# Nanobody substitutions against a bacterial UBP-type domain-containing protein

Target, a bacterial UBP-type domain-containing protein: MTATVDPHLMYVRNVLPRTPQGCEECLVGGSSWPHLRLCPRCGHVGCCDSSPMRHASRHAHAVGDPIVESYEPGENWRWCYVDQAFA

Starting nanobody, numbered sequentially along the chain: QVQLQESGGGLVQPGGSLRLSCAASGRIDSNDAMSWFRQAPGKEREFVATARWSTGSTFYADSVQGRFTVSRDNAKNTVYLQMNSLKPEDTAVYYCAISRDPLHFYYPDYWGQGTQVTVSS

Predicted structure:
């Protein structure tokens, strides 16, 4: 099945990561992250859903930013939390 | 716990096609990502394609986009990789993999044994 363009990609911007060194909330709270996500709308860097705190998905739900992308070297995927699909 | 067995590899000429199969024995969860990776001689294993088991949503590496298609047969617990327009640089051992989190597909929890694909004239 050919993937369709996710309409939530309209919210993607060219933003710089706010905390390039790691998950914004984990850095403040002293917790750790296995993998990082970037919000391409606002620059939030958060930990993945495999982490205890799941800051990236919590951020997306709290502020209504539907798109997340990987912030890991060599990964170039985007995900839409609203449509539960790759974007 | 799940075990994965790939099949369908072989020798094919450039421009040809192959279809790989990966049969899973054991449980596949709706949130699983079923993925294909490959490893060429002297290179690191690299991501090829993934599909979310529940929805069939897919993502492909740039090098295979438009040429490879991943699909699944839920009744047979099987994922397929249709490889078209094959190139010599597609030569590798192809691995099927499962991740228990669909966004963790680069870091699978379970791996298959691999099947050799050779693209050569």
């Amino acid at each position: 099945m050919t993937a369709t363009v996710d309409p939530h990609l309209m919210y993607v911007r060219n933003v710089l990561p706010r905390t390039p060194q790691g998950c914004e909330e984990c850095l403040v709270g002293g917790s750790s992250w296995p993998h990082l996500r970037l919000c391409p709308r606002c620059g939030h860097v958060g930990c993945c859903d495999s982490s205890p705190m799941r800051h990236a998905s919590r951020h997306a739900h709290a502020v209504g930013d539907p798109i997340v992308e990987s912030y890991e070297p060599g990964e170039n995927w985007r995900w839409c939390y609203v449509d539960q699909a790759f974007a | 716990q799940v075990q994965l067995q790939e099949s369908g590899g072989g020798l094919v000429q450039p421009g040809g096609s192959l279809r790989l199969s990966c049969a899973a024995s054991g449980r596949i969860d709706s949130n699983d990502a079923m993925s294909w990776f490959r490893q060429a001689p002297g290179k690191e294993r690299e991501f090829v394609a993934t599909a979310r088991w529940s929805t069939g949503s897919t993502f492909y590496a740039d090098s295979v986009q438009g040429r490879f298609t991943v699909s699944r047969d839920n009744a047979k617990n099987t994922v397929y990789l249709q490889m078209n327009s094959l190139k010599p640089e597609d030569t590798a051992v192809y691995y099927c993999a499962i991740s228990r989190d669909p966004l963790h597909f680069y870091y699978p929890d379970y791996w298959g044994q691999g099947t050799q694909v050779t693209v050569s004239s």

All structures and binding effects here are computed, not measured, and only experiments could confirm them.

1. With glutamine in place of Leu103 and isoleucine in place of Tyr107, both in CDR3, predicted affinity falls. In the starting design, Leu103 rests against the target's Trp77, Trp79 and Phe86, while Tyr107 hydrogen-bonds to target Glu75. The candidate has no reliable pose, but a polar amide may suit those aromatic rings poorly, and isoleucine lacks tyrosine's hydroxyl. The starting design remains the current lead.

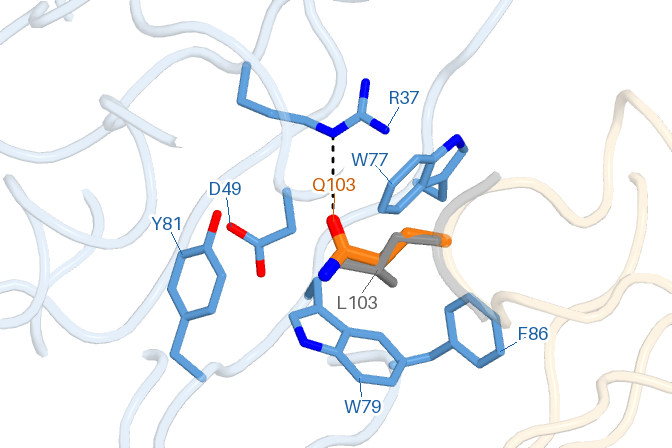
Glutamine (orange) in place of Leu103 (gray), with target residues including Trp77, Trp79 and Phe86 in blue. Here and below, any dashes link polar atoms that lie close in one sampled model; the text counts only contacts that most of the models share.

2. Valine in place of Phe59, in CDR2, leaves predicted affinity about level and is not kept. Phe59 lies against the target's Asn76, Trp77 and Phe86, and valine still reaches both aromatics, which may be enough. The binder's Arg52 also loses its hydrogen bond to the side chain of target Gln84, at no evident cost.

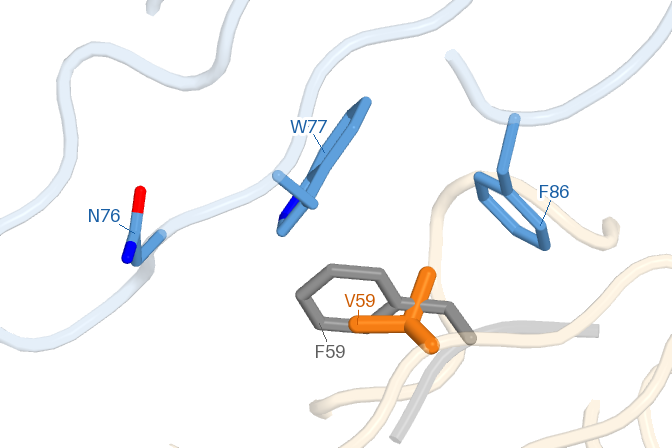
Valine in place of Phe59, with target Asn76, Trp77 and Phe86.

3. Leucine in place of Tyr106 and valine in place of Tyr107 are together expected to hurt. In the current lead, these CDR3 tyrosines cover the target's His35, Glu75 and Trp77. Aliphatic side chains offer neither flat rings nor a hydroxyl for Glu75, a plausible cause, although the new pose is uncertain.

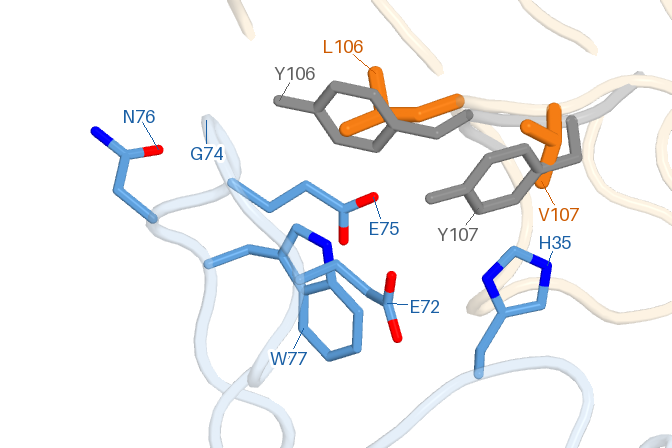
Leucine in place of Tyr106 and valine in place of Tyr107, with target His35, Glu75 and Trp77.

4. The candidate with leucine in place of Thr58 (CDR2) and isoleucine in place of Phe105 (CDR3) is inferior by the score. Thr58 only grazes target Phe86, whereas Phe105 packs against target Trp77 and Phe86. The lost ring is the likelier cause, but the substitutions come together and the new contacts are unresolved.

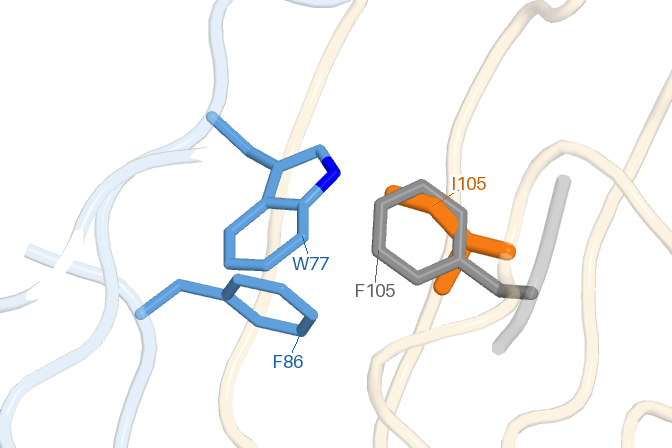
Isoleucine in place of Phe105, with target Trp77 and Phe86.

5. With arginine in place of Thr50 (CDR2) and phenylalanine in place of Leu103, predicted affinity falls sharply. Both original residues touch target Phe86. The candidate cannot be placed with confidence, perhaps because larger side chains, one of them charged, crowd the aromatic patch.

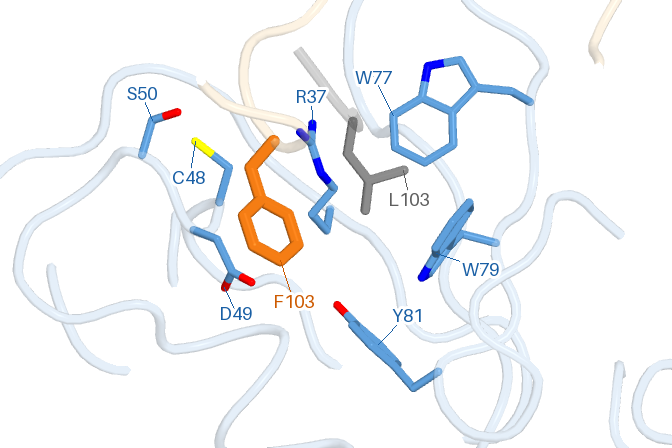
Phenylalanine in place of Leu103, overlaid on the earlier pose, with target Arg37, Trp77 and Trp79.

6. Glycine in place of both Leu103 and His104 is expected to reduce affinity. Leu103 covers the aromatic patch, while His104 hydrogen-bonds to target His35 and lies against it and target Cys48. No dependable pose emerges, but glycine leaves no side chain to pack and may also loosen CDR3.

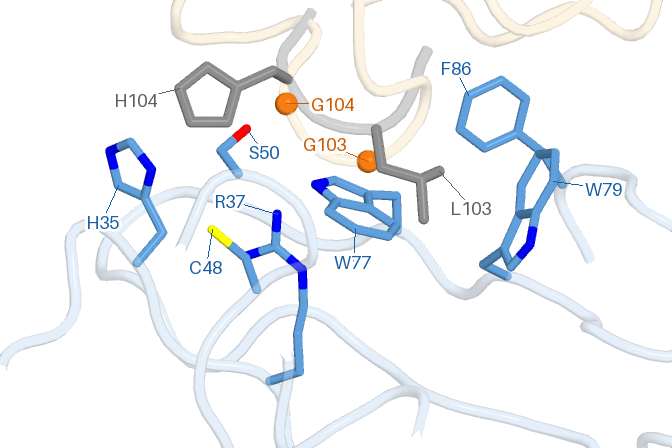
Glycine in place of Leu103 and His104, with target His35, Cys48, Trp77 and Trp79.

7. Tyrosine in place of Thr58 and leucine in place of Tyr107 make a candidate far inferior by the score. Leucine cannot reproduce the hydrogen bond from Tyr107 to target Glu75, and position 58 gains bulk where threonine hardly meets the target. With the binding geometry uncertain, either could be responsible.

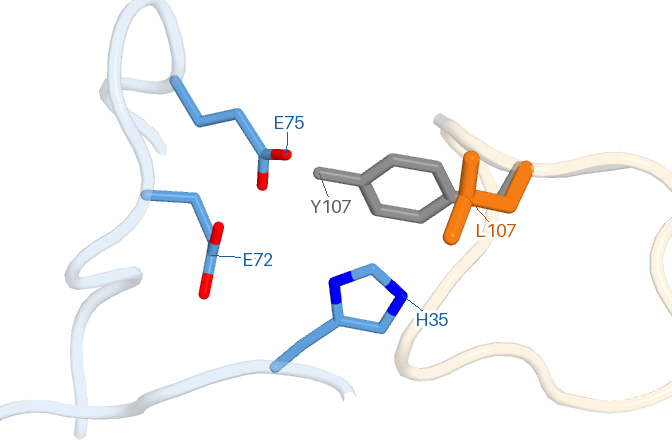
Leucine in place of Tyr107, overlaid on the earlier pose, with target His35, Glu72 and Glu75.

8. In CDR2, tyrosine in place of Thr55 and isoleucine in place of Ser57 are expected to hurt badly. Thr55 just brushes target Gln84, while Ser57 sits against target Ala85 and hydrogen-bonds to the backbone of target Phe86. The bulkier pair may fit poorly along this strand, though no trustworthy pose shows it.

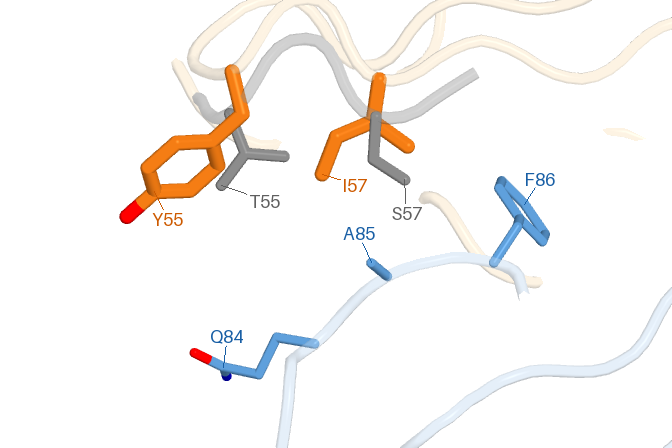
Tyrosine in place of Thr55 and isoleucine in place of Ser57, with target Gln84, Ala85 and Phe86.

9. With valine in place of Thr55 and alanine in place of Leu103, predicted affinity falls. The new contacts are uncertain, but Thr55 is peripheral, and alanine is probably too short to span the target's Trp77, Trp79 and Phe86 as leucine does.

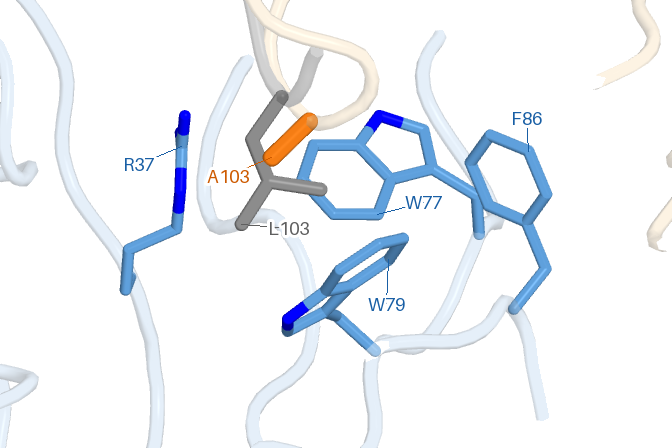
Alanine in place of Leu103, with target Arg37, Trp77, Trp79 and Phe86.

10. Asparagine in place of Phe105 and serine in place of Tyr106 are expected to reduce affinity. Both original rings lean on target Trp77. Small polar side chains would presumably leave it less covered, though the candidate has no well-defined pose.

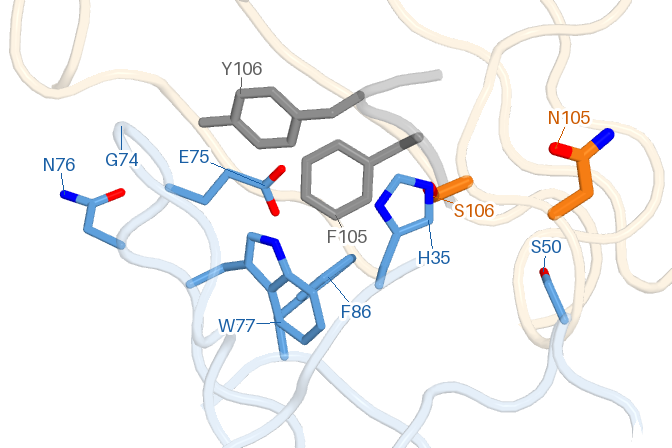
Asparagine in place of Phe105 and serine in place of Tyr106, overlaid on the earlier pose, with target Glu75, Trp77 and Phe86.

11. Methionine in place of Ser57 and serine in place of His104 make little difference by the score and are not kept. Methionine trades the hydrogen bond to the backbone of target Phe86 for packing against that residue. Ser104 gives up target His35 and Cys48 but hydrogen-bonds to target Ser50, whose backbone gains a bond from binder Asp101. Binder Thr50 and Arg52 also lose contacts, so gains and losses may cancel.

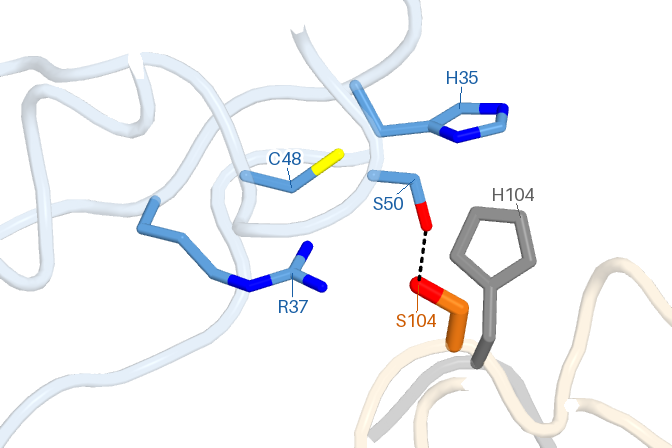
Serine in place of His104, with target His35, Arg37, Cys48 and Ser50.

12. With leucine in place of Arg52 and asparagine in place of Thr58, both in CDR2, predicted affinity rises. Arg52 lies on target Trp79 and hydrogen-bonds to target Gln84. Leucine drops the polar contacts, keeps Trp79 and adds target Phe86, while Asn58 stays as marginal as threonine. Hydrophobic packing at position 52 is the likelier reason, though it is not tested alone. This candidate becomes the current lead.

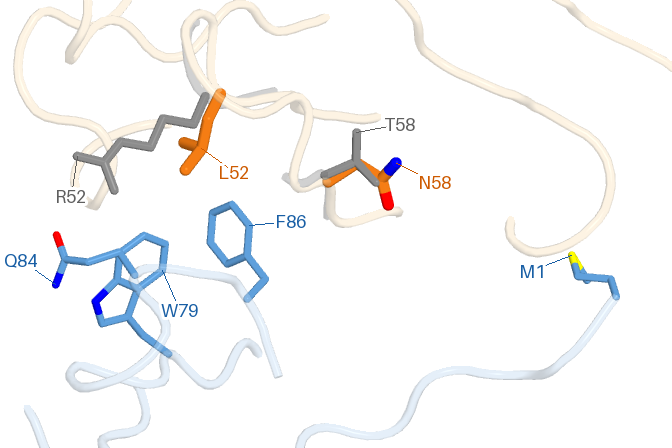
Leucine in place of Arg52 and asparagine in place of Thr58, with target Trp79, Gln84 and Phe86.

13. Isoleucine in place of Phe105, now on its own, is inferior by the score. It still touches the target's Trp77 and Phe86, but a branched chain probably matches their rings less well than phenylalanine does. Nearby, binder Pro102 gains contact with target Trp79, and binder His104 stops packing against target His35.

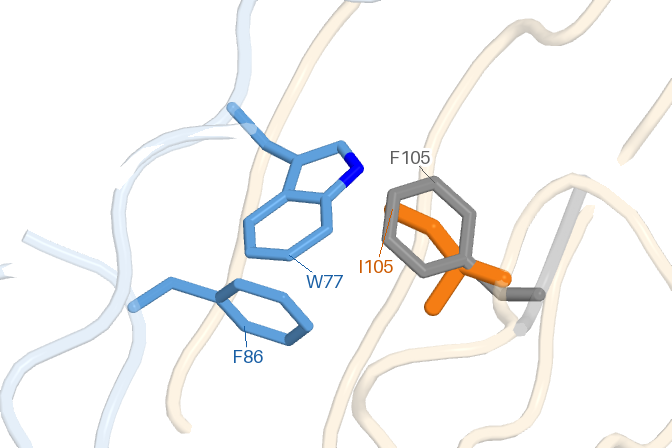
Isoleucine in place of Phe105, with target Trp77 and Phe86.

14. Glutamate in place of His104 is expected to enhance affinity greatly. In the current lead, the histidine touches target His35 and hydrogen-bonds to target Ser50. Glutamate stays against His35, hydrogen-bonds to it and forms a salt bridge with target Arg37. This charge pairing, which neither histidine nor serine offers, probably explains the gain. Glu104 joins the current lead.

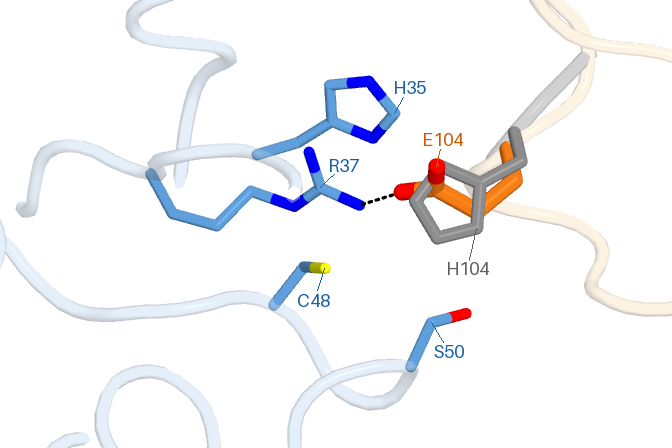
Glutamate in place of His104, with target His35, Arg37, Cys48 and Ser50.

15. With serine in place of Phe105 and tryptophan in place of Tyr107, predicted affinity falls steeply. Serine removes the ring that meets target Trp77 and Phe86, and tryptophan may not fit against target His35 and Glu75 as tyrosine does. The pose is too uncertain to check either idea.

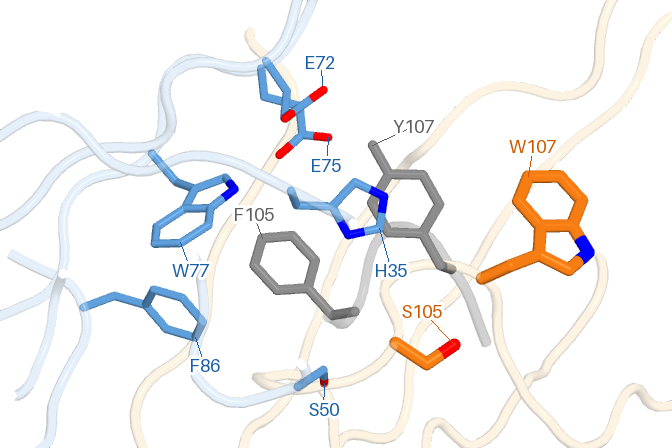
Serine in place of Phe105 and tryptophan in place of Tyr107, overlaid on the earlier pose, with target His35, Glu75, Trp77 and Phe86.

16. Arginine in place of Asp101 and asparagine in place of Tyr107, both in CDR3, are expected to hurt. Asp101 hydrogen-bonds to target Ser50, whereas arginine rests on that serine and bonds to the backbone of target Asp49. Asn107 hydrogen-bonds to target His35 but no longer reaches target Glu75, a loss that may outweigh the new bonds.

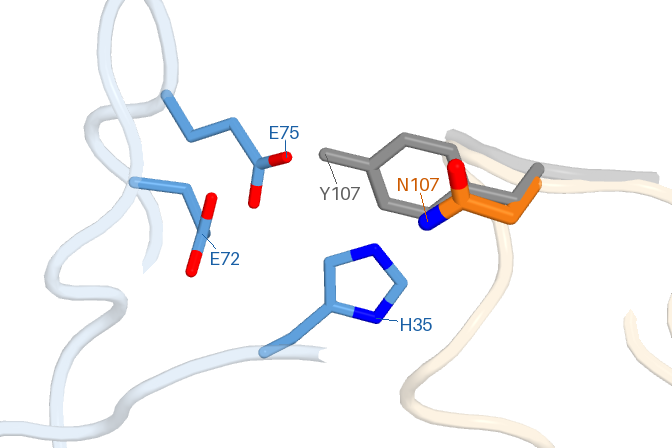
Asparagine in place of Tyr107, with target His35, Glu72 and Glu75.

17. The candidate with aspartate in place of Thr55 and tryptophan in place of Leu103 is far inferior by the score. Leu103 fits against the aromatic patch while its backbone hydrogen-bonds to target Arg37. Tryptophan may be too large for that arrangement, but there is no credible pose, and the new charge near target Gln84 could also matter.

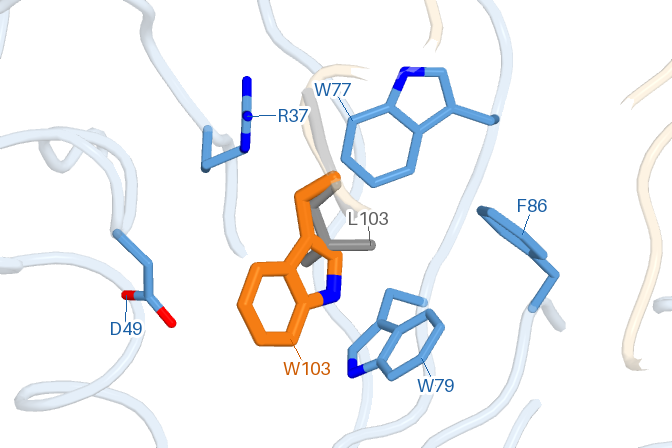
Tryptophan in place of Leu103, with target Arg37, Trp77, Trp79 and Phe86.

18. The candidate with glycine in place of Phe59 and glutamate in place of Asp101 is superior by the score. The direct contacts do not explain this: glycine gives up the ring's packing and only skims target Phe86, while Glu101 exchanges the hydrogen bond to target Ser50 for contact with the like-charged target Asp49. The benefit may be indirect, since binder Glu104 now also rests on target Cys48 and Ser50, although binder Leu103 slips off Phe86. Both substitutions enter the current lead.

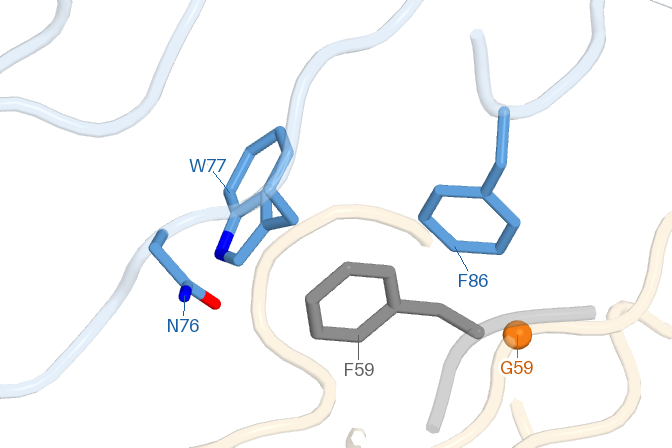
Glycine in place of Phe59, with target Asn76, Trp77 and Phe86.

19. Glycine in place of Glu104 is expected to reduce affinity severely. Glycine can supply neither the salt bridge to target Arg37 nor the side-chain contacts with target His35, Cys48 and Ser50, and the pose becomes unreliable. This supports reading Glu104 as an anchor, and it stays.

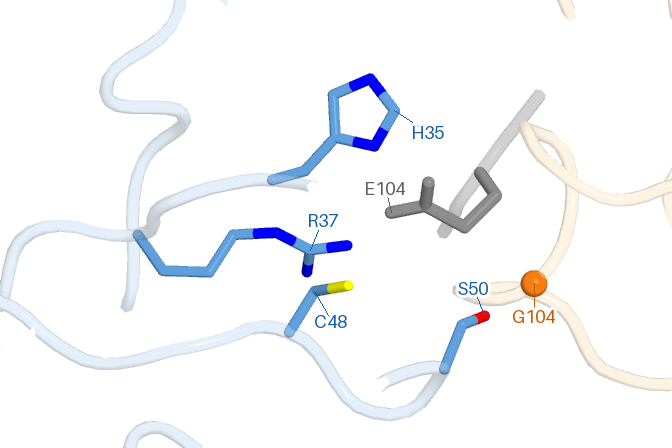
Glycine in place of Glu104, with target His35, Arg37, Cys48 and Ser50.

The best design is candidate 18, far superior to the start by the score and with a confidently predicted interface. It carries the new residues Leu52, Asn58, Gly59, Glu101 and Glu104.

Final sequence: QVQLQESGGGLVQPGGSLRLSCAASGRIDSNDAMSWFRQAPGKEREFVATALWSTGSNGYADSVQGRFTVSRDNAKNTVYLQMNSLKPEDTAVYYCAISREPLEFYYPDYWGQGTQVTVSS

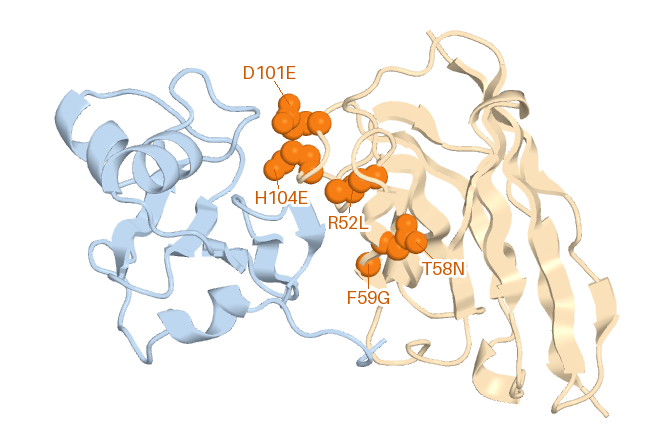
The final complex, with the target pale blue, the binder pale orange and side chains that differ from the start as orange spheres.

The predictions favor a binder that covers the target's Trp77, Trp79 and Phe86 with well-fitted hydrophobic side chains: leucine at 103, phenylalanine at 105 and probably leucine at 52. Beside this patch, the clearest preference is for glutamate at 104, paired with target Arg37 and His35. Tyrosines at 106 and 107 appear to suit the surface around target Glu75, though the evidence there, as at 103, comes from paired substitutions. Binder Thr50 and Ser57 complete the contact with target Phe86, while position 59 does not seem to need a ring.

The predictions disfavor removing the side chain at 104, making 103 smaller, polar or aromatic, and replacing the aromatic residues at 105 to 107. Adding bulk at 55 and 57 together is also expected to hurt.